# Designing a minibinder for a dinitrogenase cofactor biosynthesis protein

The target was a dinitrogenase iron-molybdenum cofactor biosynthesis domain-containing protein from Actinomycetaceae.

Target sequence: MRGMIRQNDIHVAVNVRGDHVGGGLGKAHTMAVATVADGAILSWEEIHVGWDLLHGQGPEGTHHGRIVRFMREHAISVVVTGHLGLPMRNTLGKLGVRVVTSDGIAKTVALEACNVSA

Starting binder sequence: SSEAEREMDALLARVPIEIFEDFLEDRAENGSGDDDDDDDDDNEKFWKKMFKDFKKYLRRNGLGELLEQ

Modelled complex:
Amino acid sequence: MRGMIRQNDIHVAVNVRGDHVGGGLGKAHTMAVATVADGAILSWEEIHVGWDLLHGQGPEGTHHGRIVRFMREHAISVVVTGHLGLPMRNTLGKLGVRVVTSDGIAKTVALEACNVSA
Amino acid sequence: SSEAEREMDALLARVPIEIFEDFLEDRAENGSGDDDDDDDDDNEKFWKKMFKDFKKYLRRNGLGELLEQ
């Protein structure tokens, strides 16, 4: 239910591979979108973004922006991935999106990422 | 950090962040391929092009005065 005030709701995007954080952000196959509040995941939706299949293909000029559009569309303030390139890390930083890198369990890392961001 | 990135940060301090976000989405629709997310891309070269493109975007949209000191 979205009717509540969500001042402390955090929207987290997680590059996932099974139950774990995946590898490179630009080659993610599945991104989870989580709403986190009060130390709990309120929702977890896995979206087949297929960026691994689109890397090097598709409309020109789109891959970096495809990722940014995803973050903006889902109101993402925290991204969790195994790794990412410096240009993308800096772009997300300028947009106020916090980046966490990990190879841990996806839901555990998503929660931990929200507890660190005071 | 590169000189281009520092100049970009200075510009972003004067520009509403929503304008930069709009620019990035416009660039995604009209940009040149997928090479801007390569993990081994040269960060300096990336920010030189980004800064050049953003200045051009601001001028095209009537915001060129933000480029003056």

All structures and effects on binding described here came from computation rather than experiment.

## 1. Leu24 to Asp and Ala28 to Glu

Editing binder Leu24 to Asp in helix 2 and Ala28 to Glu in the following loop was predicted to diminish binding. Neither design could be placed reliably on the target, so contacts offered no explanation. The starting design remained the baseline.

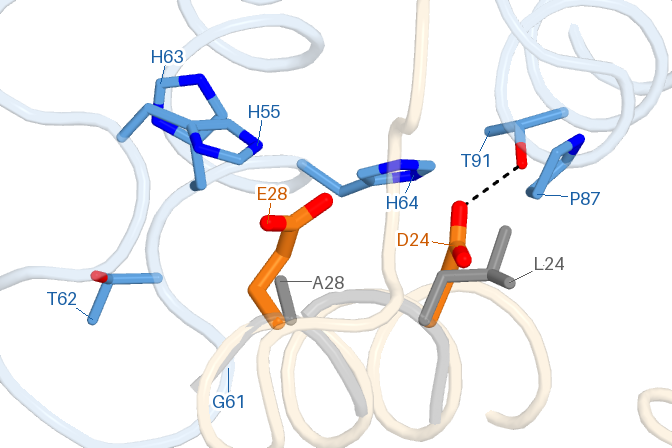
Leu24 to Asp and Ala28 to Glu near target His64, Pro87 and Thr91, with the old binder overlaid on the new pose (old side chains gray, new ones orange, target residues blue). In every panel, a dashed line is a polar contact in that particular model; a bond that most other predictions lack is treated as absent in the text.

## 2. Glu25 to Ile

Changing Glu25 to Ile in the binder's helix 2 was expected to enhance affinity. A credible pose emerged, with isoleucine against target Arg69 and Arg72. Although glutamate might seem the natural partner, arginine also has a hydrocarbon stem, which probably suited this nonpolar side chain. Ile25 joined the baseline.

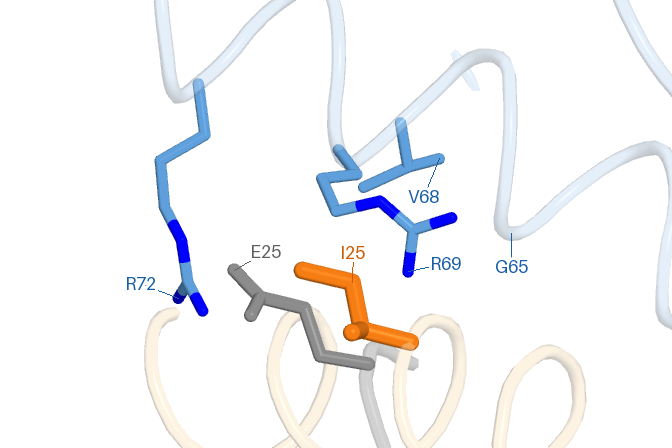
Glu25 to Ile beside target Val68, Arg69 and Arg72.

## 3. Phe46 to Glu

With Phe46 changed to Glu in helix 3, the design was expected to be a much weaker binder. The ring had rested on target His64 and Pro87, and without it the whole pose became uncertain. A carboxylate was probably costly to bury there. Phe46 stayed.

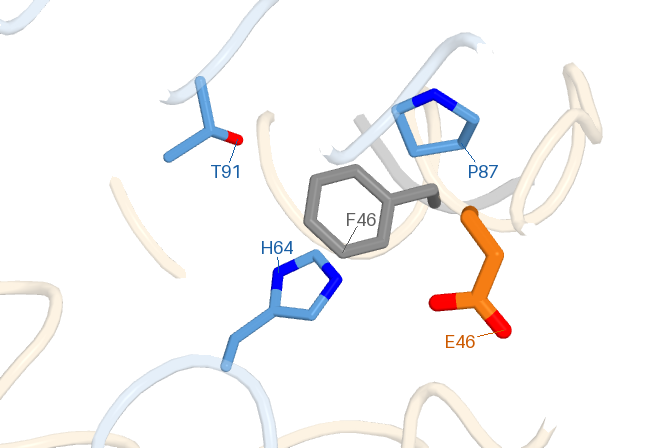
Phe46 to Glu beside target His64, Pro87 and Thr91.

## 4. Asp37 to Pro

The binder loop edit Asp37 to Pro was predicted to boost binding greatly. Aspartate had held no lasting contact, whereas proline nestled among target Gly26, His63, His64, Ile67 and Met88 and formed a main-chain hydrogen bond with Gly85. Binder Asp35 also gained contact with target Gly61 and a hydrogen bond to His64, and binder Asp36 gained one to target His55. Proline's rigid, nonpolar ring plausibly filled a pocket while organizing its neighbours. It was carried forward.

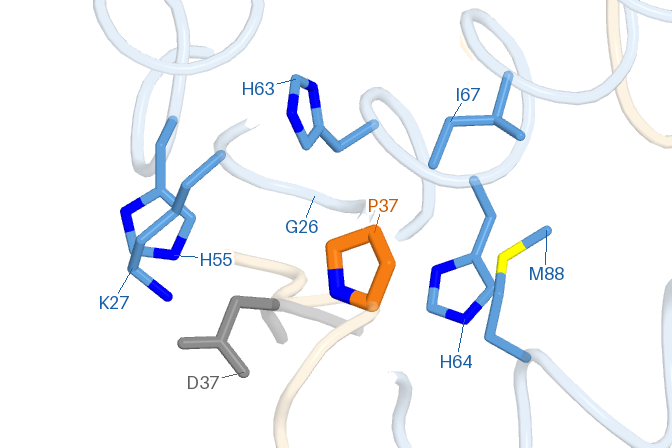
Asp37 to Pro among target Gly26, His63, His64, Ile67 and Met88.

## 5. Asp38 to Tyr and Lys49 to Arg

Together, binder edits Asp38 to Tyr in the loop and Lys49 to Arg in helix 3 were expected to reduce affinity sharply. Aspartate had hydrogen-bonded to the target backbone at Leu25, Gly26 and Lys27 and paired with Lys27's charge. Tyrosine lay against target His55 and His63 instead, and the hydrogen bonds from binder Asp35 and Asp36 disappeared, suggesting a displaced loop. Arg49 also lost lysine's contact with target Glu60. Neither edit was kept.

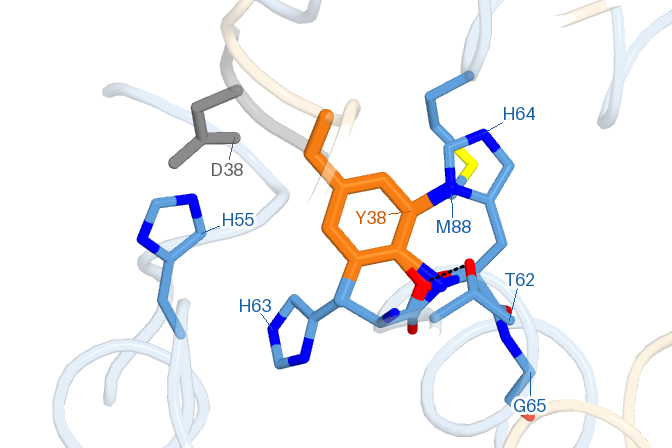
Asp38 to Tyr near target His55 and His63, with the old binder overlaid on the new pose.

## 6. Arg27 to Ile and Lys49 to Arg

Pairing the binder loop edit Arg27 to Ile with Lys49 to Arg left predicted binding about the same. Arg27 had grazed target Glu60 and Gly61, while isoleucine settled on Gly61. Arg49 formed a salt bridge with target Glu60, and binder Phe20 reached target Lys94. The tolerance of Arg49 here suggested that Tyr38 caused the previous round's loss. The baseline stood.

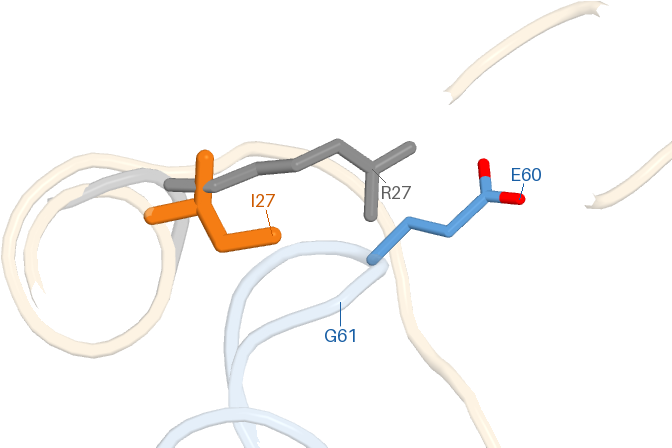
Arg27 to Ile beside target Glu60 and Gly61.

## 7. Phe46 to Asn

Changing binder Phe46 to Asn was predicted to diminish binding severely. Asparagine retained contact with target Pro87 but not His64. Elsewhere, binder Glu5 and Ala28 lost target Asn90 and Gly65, respectively, although binder Leu24 gained target Thr91. Since asparagine is neutral, losing the large nonpolar ring explained this round and round 3 better than charge alone. The edit was dropped.

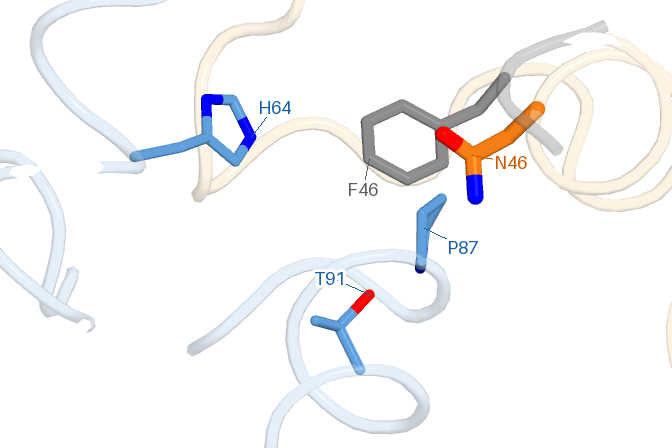
Phe46 to Asn beside target His64, Pro87 and Thr91.

## 8. Pro37 to Arg

The Pro37 to Arg variant was expected to be a far weaker binder. Arginine found no stable partner, abandoning the target pocket around His63, Ile67 and Met88. The contacts that binder Asp35 and Asp36 had gained in round 4 vanished too, supporting the idea that proline organized the loop. Pro37 remained.

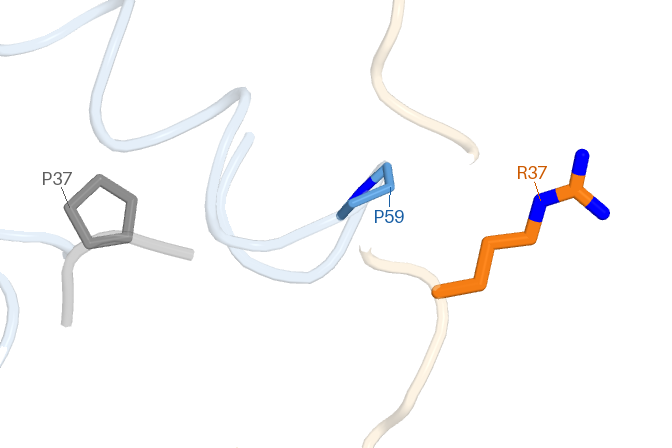
Pro37 to Arg near target Pro59, with the old binder overlaid on the new pose.

## 9. Gly33 to Leu

Editing Gly33 to Leu in the binder loop was expected to reduce affinity. Glycine had only skimmed target Gly58, Pro59 and Glu60, whereas leucine leaned on Glu60 and made main-chain hydrogen bonds with Glu60 and Gly61. These added contacts did not explain the decline; perhaps the loop needed glycine's flexibility. Gly33 was retained.

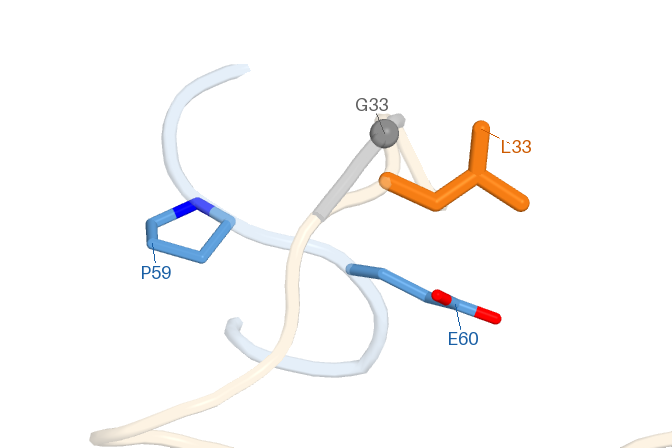
Gly33 to Leu beside target Pro59 and Glu60.

## 10. Arg27 to Asp and Asp36 to Met

Binder loop edits Arg27 to Asp and Asp36 to Met were predicted to leave affinity essentially unchanged. Position 27 went from marginal contact to a main-chain hydrogen bond with target Thr62. Methionine stayed against target His55 but gave up aspartate's hydrogen bond to it, and target Lys27 lost its salt bridges to binder positions 36 and 38. Those interactions were either dispensable or offset by the gains. Neither edit was adopted.

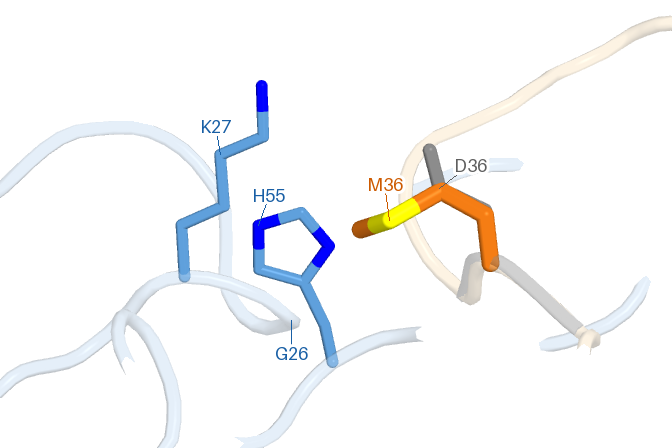
Asp36 to Met beside target Gly26, Lys27 and His55.

## 11. Asp36 to Tyr

Changing binder Asp36 to Tyr was predicted to diminish binding greatly. Tyrosine left target His55 and Lys27 for His64, and binder Asp38 again lost its salt bridge. Because the methionine variant had tolerated similar losses while keeping His55, the likelier problem was the bulky ring and its departure from that histidine. The baseline held.

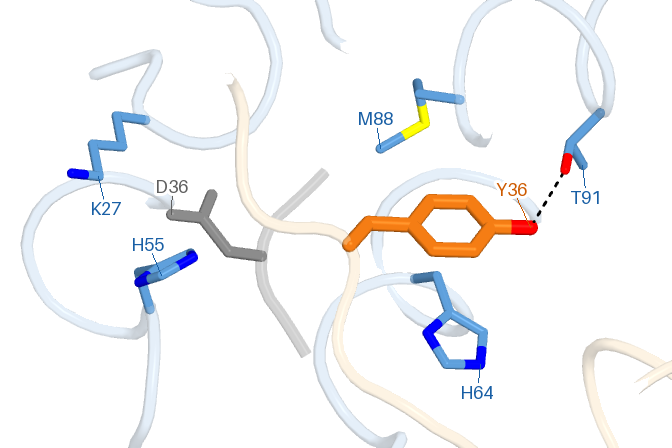
Asp36 to Tyr with target Lys27, His55 and His64.

## 12. Asp34 to Glu

The binder loop edit Asp34 to Glu made little difference to expected affinity. Contact with target Gly56 gave way to a light brush against Thr62 and His63. This position apparently accepted either length of acidic side chain, and the baseline kept aspartate.

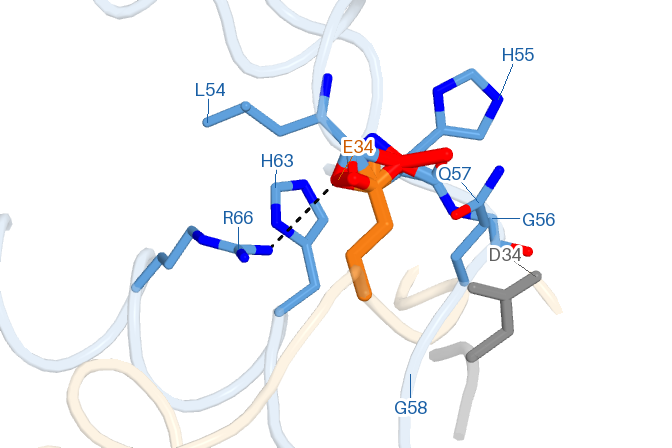
Asp34 to Glu near target Gly56 and His63, with the old binder overlaid on the new pose.

## 13. Ala28 to Glu and Glu29 to Asp

Combining Ala28 to Glu and Glu29 to Asp in the binder loop was predicted to boost binding. Position 28 left target Thr62 and Gly65 and only grazed Glu60. Position 29 exchanged a salt bridge with target Arg69 for a main-chain hydrogen bond with Glu60. Binder Leu24 gained target Thr91, while some other contacts lapsed. The loop may have settled more favorably, though neither edit could be credited alone. Both entered the baseline.

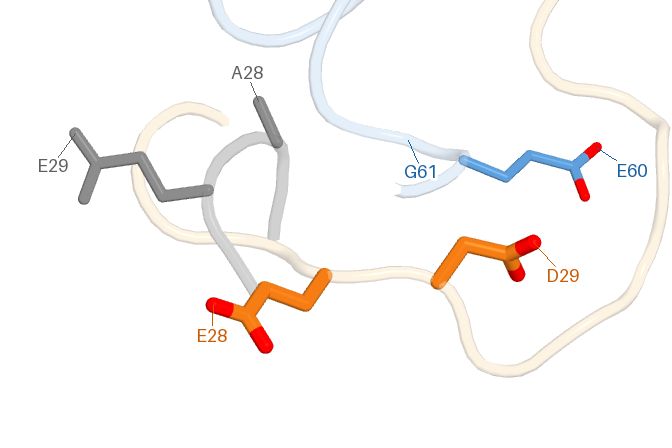
Ala28 to Glu and Glu29 to Asp near target Glu60 and Gly61, with the old binder overlaid on the new pose.

## 14. Asn43 to His

With Asn43 changed to His in helix 3, the design was expected to be a comparable binder. Asparagine had touched target Pro87, whereas histidine lay against Leu86 and hydrogen-bonded to Asn90. The exchange seemed roughly even and was not carried forward.

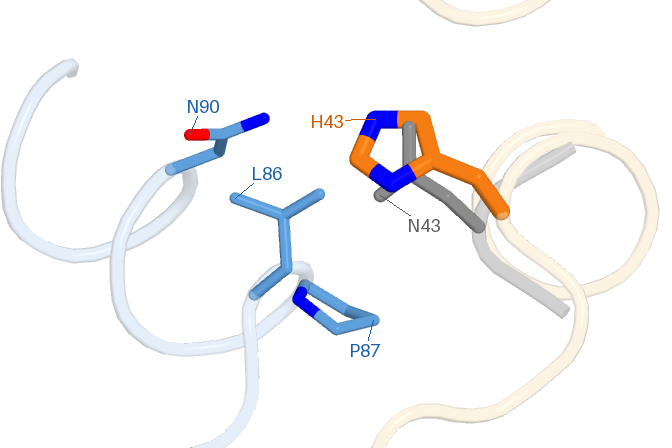
Asn43 to His beside target Leu86, Pro87 and Asn90.

## 15. Ser32 to Tyr and Asp38 to Asn

Binder loop edits Ser32 to Tyr and Asp38 to Asn were expected to reduce affinity steeply. Tyrosine lost serine's faint contact with target Glu60. Asparagine preserved hydrogen bonds to target Leu25, Gly26 and His83 but lacked the Lys27 salt bridge. Backbone NH groups generally favor a charged acceptor, so charge may have mattered beyond that bridge, whose loss round 10 had tolerated. Tyr32 could also have contributed, as could contacts lost by binder Leu24 and Ile25. Both edits were discarded.

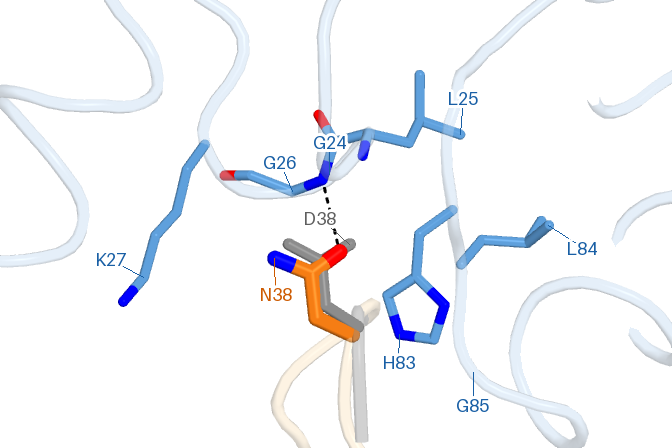
Asp38 to Asn beside target Leu25, Gly26, Lys27 and His83.

## 16. Trp47 to Ile

Editing Trp47 to Ile in the binder's helix 3 was predicted to leave binding much as before. Tryptophan had covered target Asn90, Thr91 and Lys94, while isoleucine made no persistent contact. Binder Asp35 meanwhile shifted from target Glu60 to Thr62, His63 and His64. Either that compensated or the ring had contributed little. The baseline was unchanged.

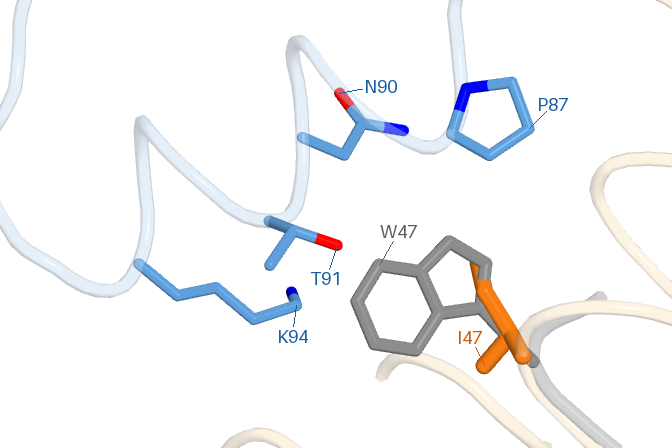
Trp47 to Ile near target Asn90, Thr91 and Lys94.

## 17. Glu21 to Ser and Leu24 to Gly

The helix 2 edits Glu21 to Ser and Leu24 to Gly were expected to give a much weaker binder. Glutamate had paired with target Arg72, and leucine had sat against target Val68, Thr91 and Leu95. Without them, no reliable pose remained. Lost charge pairing, lost hydrophobic contact and glycine's tendency to destabilize helices were all plausible causes. Neither edit was kept.

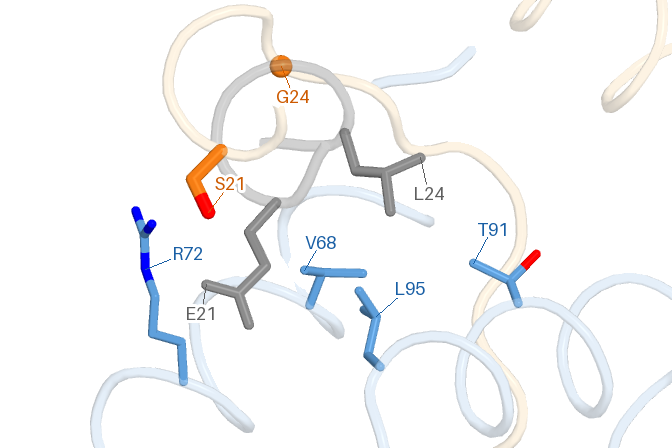
Glu21 to Ser and Leu24 to Gly near target Val68, Arg72, Thr91 and Leu95, with the variant overlaid on the earlier pose.

## 18. Asp9 to Ser and Phe46 to Asn

Changing binder Asp9 to Ser in helix 1 along with Phe46 to Asn was predicted to diminish binding sharply. Serine replaced a salt bridge to target Lys94 with a hydrogen bond, and asparagine again lost target His64. Round 7 suggested that Asn46 could account for the drop, leaving serine's effect unresolved. The baseline stood.

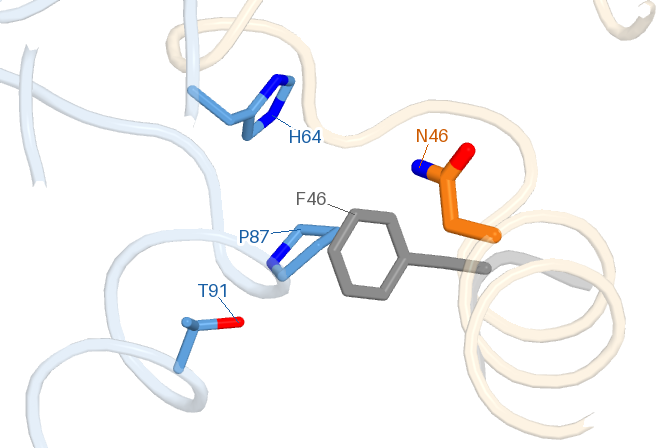
Phe46 to Asn with target His64, Pro87 and Thr91.

## 19. Phe46 to Leu

Editing binder Phe46 to Leu was expected to reduce affinity. Leucine touched target Pro87 but missed His64, and binder Asp36 lost its salt bridge to target Lys27. The penalty was milder than with the polar replacements, suggesting that hydrophobicity helped but the aromatic ring fitted better. Phe46 was retained.

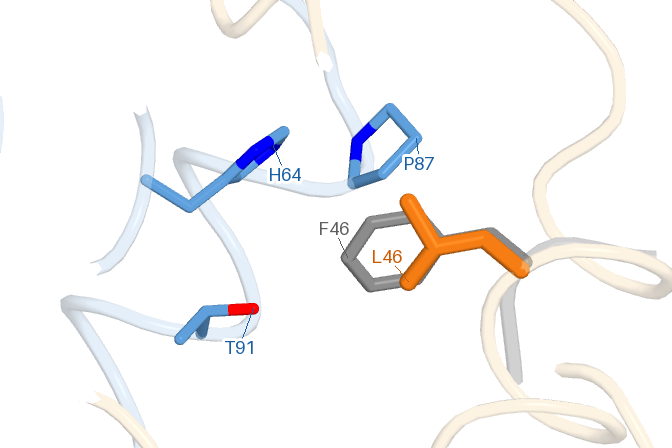
Phe46 to Leu beside target His64, Pro87 and Thr91.

## What the predictions favored

The best design came from round 13 and carried Glu25 to Ile, Ala28 to Glu, Glu29 to Asp and Asp37 to Pro. It had a confidently modelled interface and was expected to be a far stronger binder than the start.

Final binder sequence: SSEAEREMDALLARVPIEIFEDFLIDREDNGSGDDDPDDDDDNEKFWKKMFKDFKKYLRRNGLGELLEQ

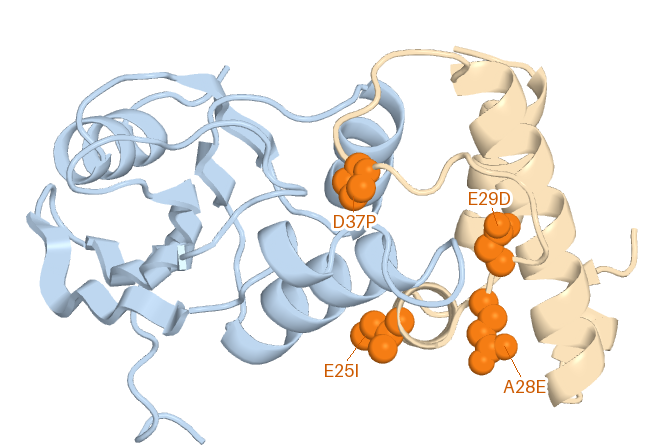
The final complex, with the target pale blue, the binder pale orange and side chains that differ from the start as orange spheres.

In the binder loop, the predictions favored proline at 37, seated among target His63, His64, Ile67 and Met88. They also pointed to aspartate at 38, facing the target backbone around Gly26, although that evidence came from paired edits. Position 36 appeared to need a side chain that stayed on target His55, and Glu28 and Asp29 were favored as a pair.

On the binder helices, the preferred residues were nonpolar isoleucine at 25, against target Val68, Arg69 and Arg72, and aromatic phenylalanine at 46, spanning target His64 and Pro87. Acidic Glu21 facing target Arg72 and hydrophobic Leu24 facing target Val68 and Leu95 were supported jointly.

The predictions argued against polar residues at binder position 46, arginine at 37, tyrosine at 36 or 38, and leucine at 33. Positions 27, 34, 43, 47 and 49 appeared more tolerant, and extra contacts alone were no assurance of better predicted binding.